Interface mutations in a minibinder against spermidine/spermine N1-acetyl transferase 2

The target was spermidine/spermine N1-acetyl transferase 2 (predicted), isoform CRA_b, from Boreoeutheria.

Target sequence: MASTRIREAKESDCGDIMRMIRELAEFEKLSHQVKISEEGSRPSPPPSAFFVIPPISVALRADGFGENPFFHCLVAEIIPAPGEPQGSLVVGYGLYYFIYSTWTGRNIYLEDIYVMPKYRGQGIGTKIIKKVAEVALRKGCSQFRLAVLNWNKKAVNLYKFLGAQDLTESEGWLSFRFEGEAMRELAGC

Starting binder sequence: SSSSSSSGGTEAELRRKEREALALAKQLKATGNQAAVDAVLNAIELMEDGNDYDEISALIRRLLAAQ

Structure prediction before any mutation:
Amino acid sequence: MASTRIREAKESDCGDIMRMIRELAEFEKLSHQVKISEEGSRPSPPPSAFFVIPPISVALRADGFGENPFFHCLVAEIIPAPGEPQGSLVVGYGLYYFIYSTWTGRNIYLEDIYVMPKYRGQGIGTKIIKKVAEVALRKGCSQFRLAVLNWNKKAVNLYKFLGAQDLTESEGWLSFRFEGEAMRELAGC
Amino acid sequence: SSSSSSSGGTEAELRRKEREALALAKQLKATGNQAAVDAVLNAIELMEDGNDYDEISALIRRLLAAQ
């Protein structure tokens, strides 16, 4: 019988991780475009959190698998049953990093979570989330934080049923970004 | 345009239904039956309309009744 394993990503997984990052970005763009049309004209949303200037696979290797990584990654893989033709298959990932609050100390932040559509409904996403929570506790984190697009009702519901709190609703936080010319101007460029 | 065909109603009504479903989920968790909790989570992943809190609540009530 095939089984599912959540493990730390290795550098050899970068090809699969990059493919899945592109799949997640495509899902987010298509769904957002539909909601934009329903609500009238709006600026194009920014790319997802993996938006980078250099080629993604080059940045991914350097930033995730070097001596001082900027992020950590888990992969979900399907392990074939004994005696079946070979090869585990990577079917999902969770990408996280540590942040800090002067009020609560260490926090873990889940930047990306993705399971290939064919493998959804099998609890794989929940296994990734639980493994991230396990890492958070081991590292002394007091909170496990994430952001989710408001149109992704399935994910919003899943997080709430797992016990997450919508901070925009309960505490009124807004998310802001400086980029491009605005960021350069602030830096005196 | 009009509200979703499966849930309908005002924002306040959706929030009431959400609170009810979450309260039921809390009761299910308190039973210690992890398999039932996992079944609800899997059902949420597979639902075509993620705003259908009545369907989620009905599932949880069935699972609680089977305890």

All structures and binding outcomes here came from computed models of the interface, not from measurements.

(1) Predicted binding under the binder mutations E18→R and L41→S was impaired relative to the starting design, which served as the reference. In the reference, E18 on helix 1 formed a salt bridge with target K160, and L41 on helix 2 lay against target L158 and L162. The mutant could not be placed reliably on the target, so its contacts were unknown. Arginine may have repelled the lysine, and the small, polar serine may have left the leucines uncovered. Neither mutation was kept.

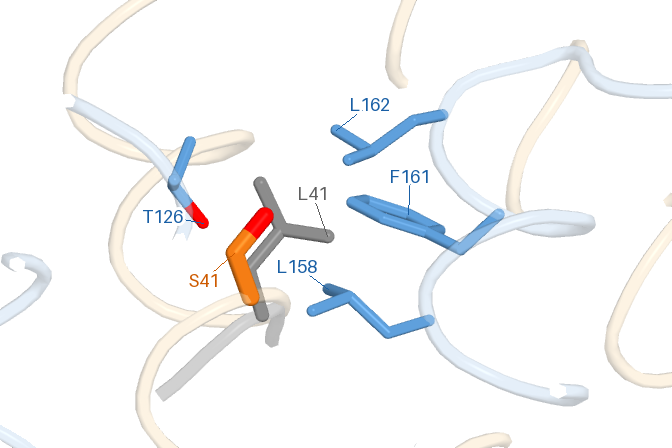
L41→S is shown with the old side chain in gray, the new one in orange, and target T126, L158, F161 and L162 in blue. In every panel, a dashed line is a polar contact in that particular model; the description keeps to bonds found in a majority of the models.

(2) In silico, E18→D with I44→K lowered affinity sharply, and the reference stood. Binder I44 had rested against target N157, L158 and F161, but no dependable pose emerged for the mutant. A charge on this largely nonpolar patch was a plausible cost, as was the shorter reach of aspartate toward target K160.

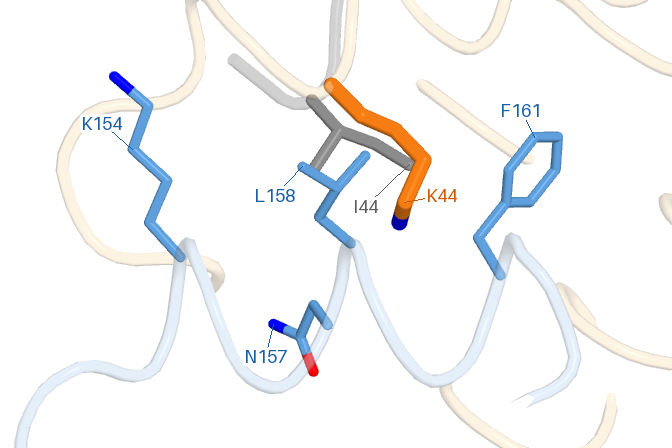
I44→K is shown with target K154, N157, L158 and F161.

(3) I44→M with E45→L was flagged as probably binding far more loosely than the reference and was dropped. Binder E45 had touched target G121, in a loop, and hydrogen-bonded to its backbone, which a leucine side chain cannot do. Flexible methionine may also have fitted the nonpolar patch less well than isoleucine. The mutant's placement was too uncertain to check either idea.

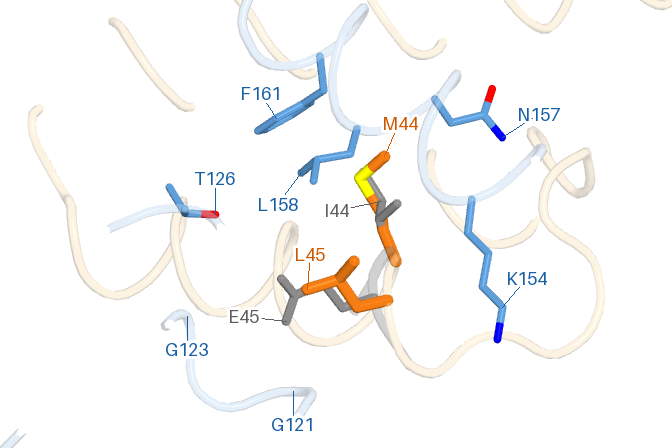
E45→L and I44→M are shown with target G121, N157, L158, F161 and nearby residues.

(4) For E45→T with Y53→T, the prediction read as a large loss in affinity, leaving the reference unchanged. Binder Y53, on helix 3, had leaned on target N157 and hydrogen-bonded to it. No reliable complex was obtained, but threonine may have been too short to reach either that asparagine or, from position 45, target G121.

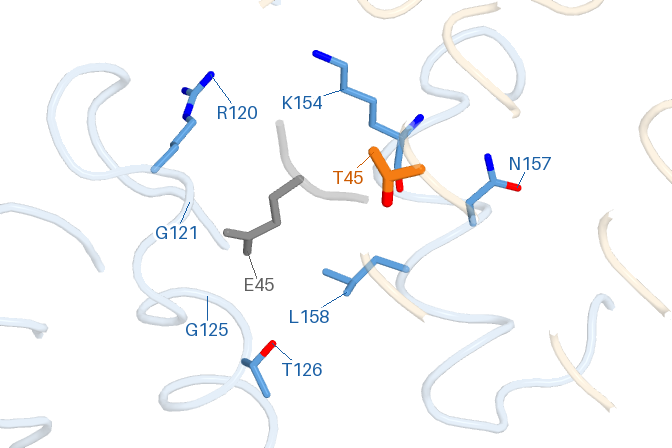
E45→T is shown with the mutant laid onto the reference pose, near target R120, G121, T126 and K154.

(5) Binding was modelled for L46→Y with M47→L, which hurt it badly, and both were discarded. Binder L46 had contacted target G121, while M47, in the following loop, had hydrogen-bonded to target K154 through its own backbone. Leucine could in principle keep that bond, and the mutant's pose was unresolved, so the contacts did not explain the loss.

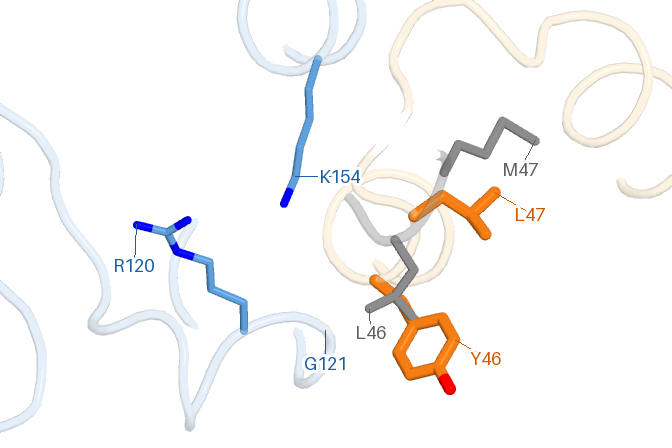
L46→Y and M47→L are shown with target R120, G121 and K154.

(6) For the mutant carrying E45→Y and L46→Y, predicted affinity was lower than for the reference, which was retained. Binder Y45 lay against target R120 and G121 and made a backbone hydrogen bond to target K154, and Y46 still touched target G121. However, the hydrogen bond from position 45 to that glycine disappeared, as did the bond from binder M47 to target K154 and the contact of binder A21 with target F161. Aromatic packing on the loop apparently did not make up for these losses.

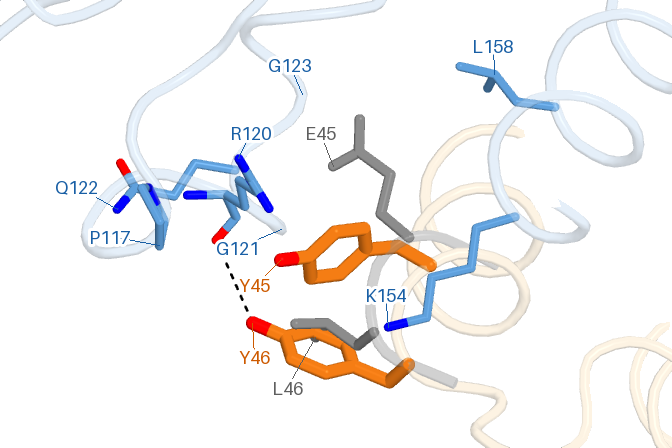
E45→Y and L46→Y are shown with target R120, G121, Q122, G123 and K154.

(7) Computed binding under E18→Q and G50→H was impaired, and the pair was set aside. The backbone of binder G50, in the loop before helix 3, had hydrogen-bonded to target N157. The mutant had no trustworthy pose, but histidine may have disturbed this loop, and neutral glutamine could not form a salt bridge with target K160.

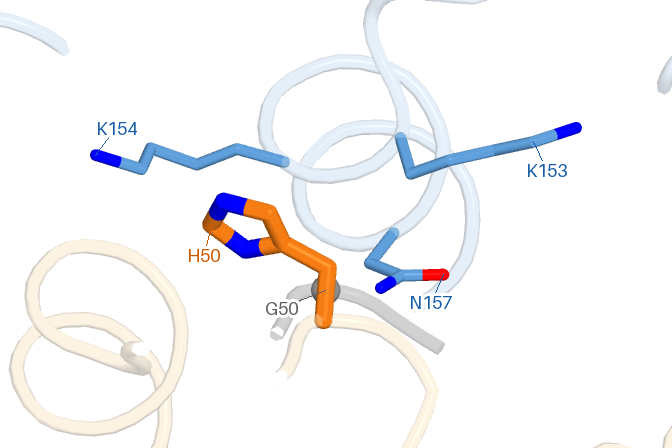
G50→H is shown with target K153, K154 and N157.

(8) In silico, E18→Y with G50→Y lowered affinity greatly, and the reference remained. The same links to target K160 and N157 were at stake, and the binding mode was again undefined. Loss of the negative charge, crowding of the loop by a large ring, or both could have been responsible.

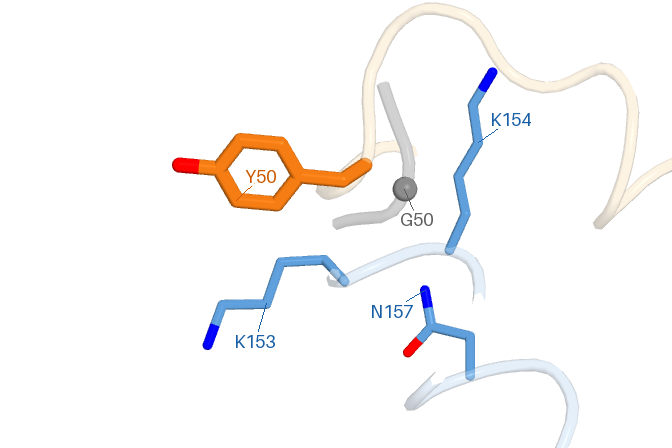
G50→Y is shown with target K153, K154 and N157.

(9) E18→R with L22→I was flagged as probably much weaker in binding than the reference and was not kept. Binder L22 had nestled against target K160 and F161, whereas the mutant's contacts could not be established. Besides the charge reversal facing the lysine, isoleucine branches closer to the backbone than leucine and may have fitted this surface poorly.

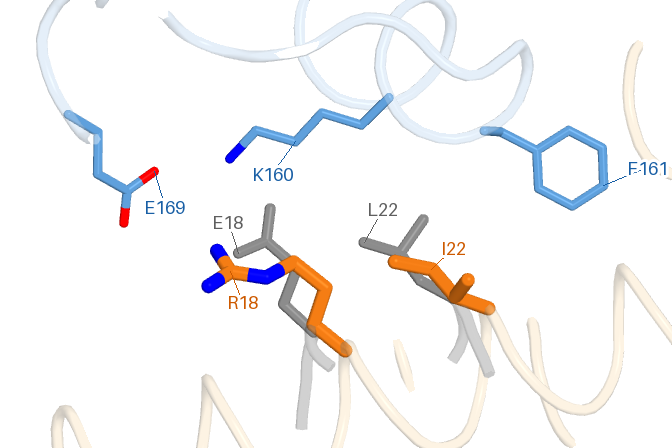
E18→R and L22→I are shown with target K160, F161 and E169.

(10) The prediction for I44→V with I60→Y pointed to a loss in affinity, so neither was adopted. Binder I60, on helix 3, had only grazed target F161, against which binder I44 also sat. With no secure pose, it remained an inference that valine left a gap or that tyrosine crowded the area.

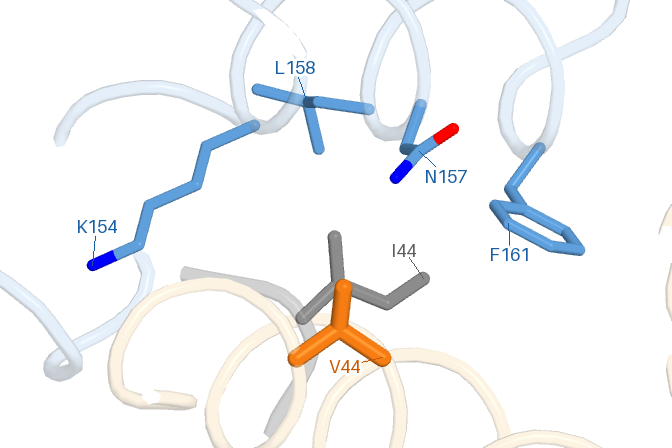
I44→V is shown with target K154, N157, L158 and F161.

(11) Binding was modelled for E18→D with E48→Y, which hurt it, and the reference stood. Binder E48 had made only marginal contact with target K154, and the mutant could not be positioned with confidence. Aspartate may have fallen short of target K160, and removing the charge at position 48 may have weakened attraction to this lysine-rich surface.

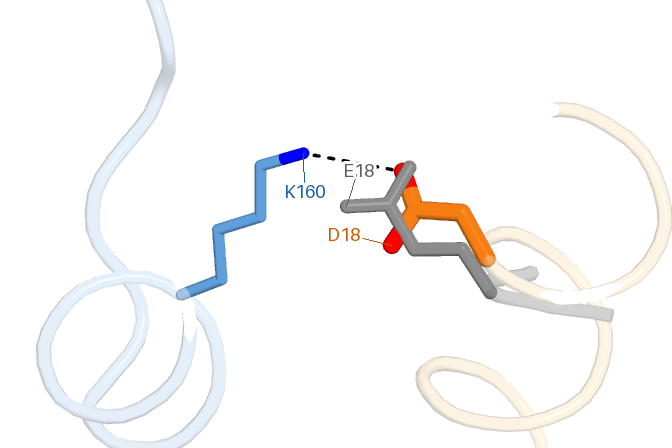
E18→D is shown with target K160.

(12) With R15→M and L46→Y, expected affinity was lower than for the reference, and both were dropped. Methionine could not replace the salt bridge from binder R15 to target E169, although the new pose was uncertain. All three mutants containing L46→Y had fared worse, which suggested a poor match to the loop at target G121, but each carried a second mutation.

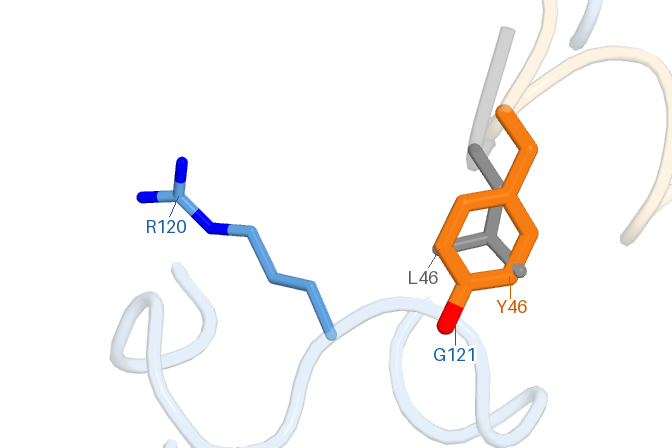
L46→Y is shown with target R120 and G121.

(13) Predicted binding under M47→Q and G50→P was improved, and this mutant became the reference. Binder Q47 and P50 kept their backbone hydrogen bonds to target K154 and N157, respectively, and the proline added packing against target K153 and K154. The backbone of binder E45 gained a hydrogen bond to target K154, while binder A21 lost contact with target F161. The compact proline ring may have stiffened the loop and filled a space unsuited to histidine or tyrosine, though its effect was not separated from that of glutamine.

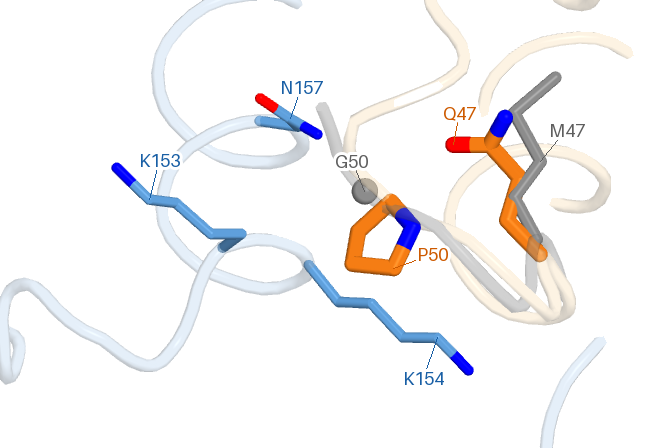
G50→P and M47→Q are shown with target K153, K154 and N157.

(14) In silico, Q47→F with I60→L lowered affinity far below that of the new reference, and neither was kept. Binder F47 retained the backbone bond to target K154, and L60, like isoleucine, only brushed target F161. Binder V40 lost its contact with that phenylalanine, but so small a change did not readily explain so large a drop.

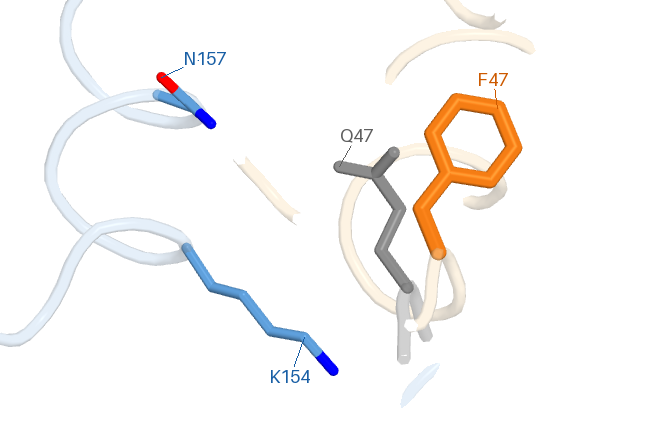
Q47→F is shown with target K154 and N157.

(15) E45→A with Y53→A was flagged as probably binding far less tightly than the reference and was discarded. Binder A45 kept the backbone bond to target K154 but lost the packing on target R120 and G121 and the hydrogen bond to the latter. Binder A53 no longer reached target N157, and binder N42 lost its bond to the backbone of target G123. Alanine was presumably too short at one or both sites.

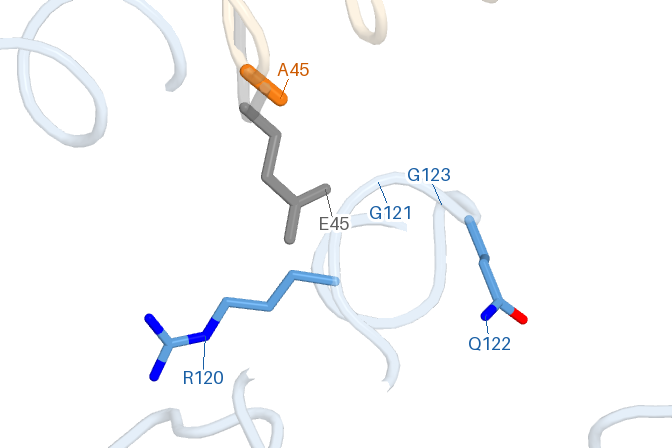
E45→A is shown with target R120, G121, Q122 and G123.

(16) For A25→M with L46→R, the prediction read as a gain in affinity, and both mutations joined Q47 and P50 in the reference. Binder M25 lay against target F161, as alanine had, while R46 kept the contact with target G121 and added a hydrogen bond to its backbone. Binder A21 regained contact with target F161, binder V40 lost it, and binder E45 no longer rested on target R120. Methionine may have covered the aromatic ring more fully, and arginine, a flexible hydrogen-bond donor, may have suited the loop better than leucine or tyrosine. Neither was tested alone.

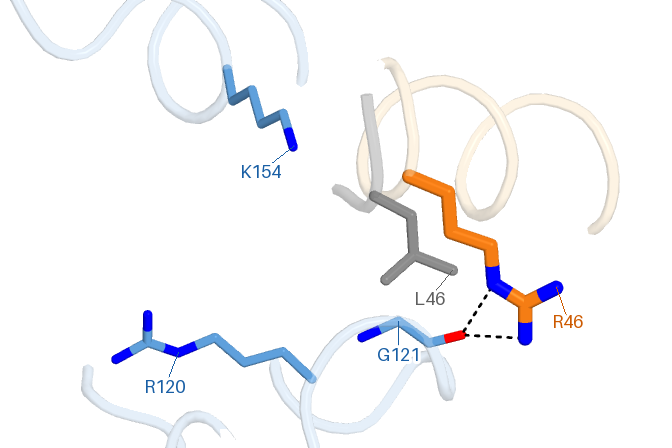
L46→R is shown with target R120, G121 and K154.

(17) Binding was modelled for G9→L with A43→E, which neither helped nor hurt it appreciably, so the reference stayed. Neither position engaged the target consistently before or after mutation, which probably accounted for the tolerance. Binder E18 gained packing against target K160 without evident benefit.

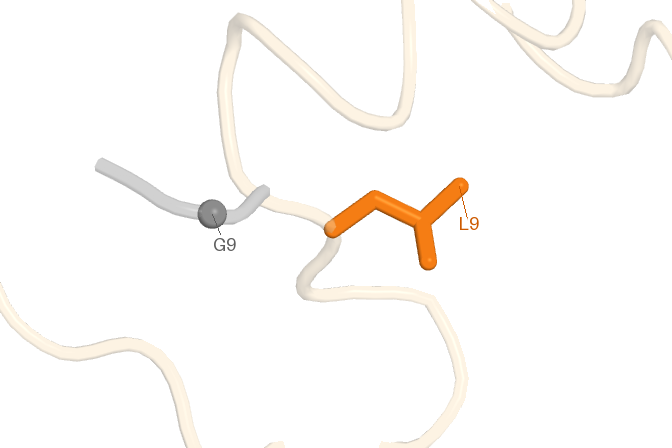
G9→L is shown with the old binder laid onto the new pose and no target residue near enough to draw.

(18) With S7→A and Y53→F, predicted affinity was similar to that of the reference, which was retained. Binder position 7 made no stable target contact in either form. Binder F53 lost the hydrogen bond to target N157 but still lay against target N157 and F161. Together with the poor results for mutants carrying threonine or alanine here, this suggested that the ring mattered more than its hydroxyl.

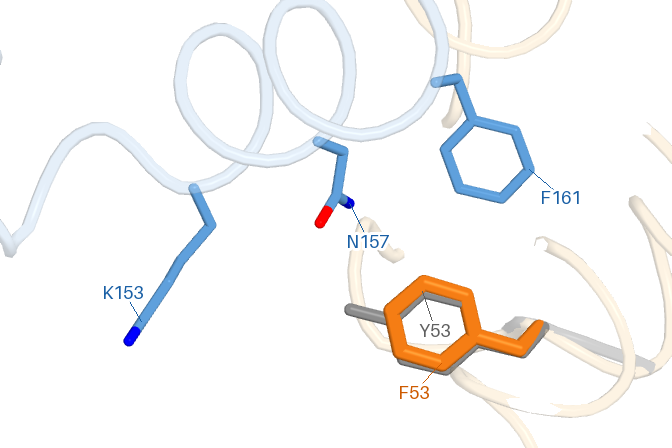
Y53→F is shown with target K153, N157 and F161.

The best design overall was mutant 16, which carried A25→M, L46→R, M47→Q and G50→P. Its predicted binding was far better than that of the starting design, and its interface was modelled with confidence.

Final binder sequence: SSSSSSSGGTEAELRRKEREALALMKQLKATGNQAAVDAVLNAIERQEDPNDYDEISALIRRLLAAQ

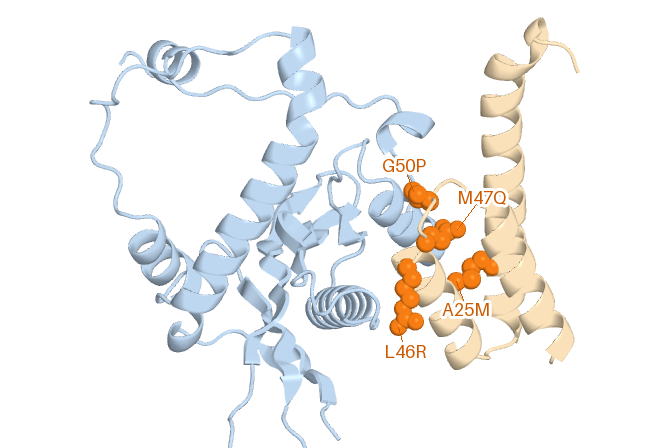
The final complex is shown with the target in pale blue, the binder in pale orange, and the side chains that differ from the start as orange spheres.

The predictions favored a nonpolar surface around target F161 and the neighboring leucines, supplied by binder A21, L22, M25, L41, I44 and I56, with an aromatic ring at position 53. Around it, acidic binder E18 and D38 paired with target K160 and K130, and binder K29 bonded to the backbone of target F161. The backbone of target G121 was best met by long polar side chains, binder E45 and R46. In the binder loop, the favored pair was Q47 and P50, which held backbone bonds to target K154 and N157.

Because mutations came in pairs, the lessons for single positions remained inferences. On the binder, the predictions disfavored replacing E18, I44 or E45, making position 41 small and polar, shortening position 53, and placing aromatic side chains at positions 46, 47 or 50.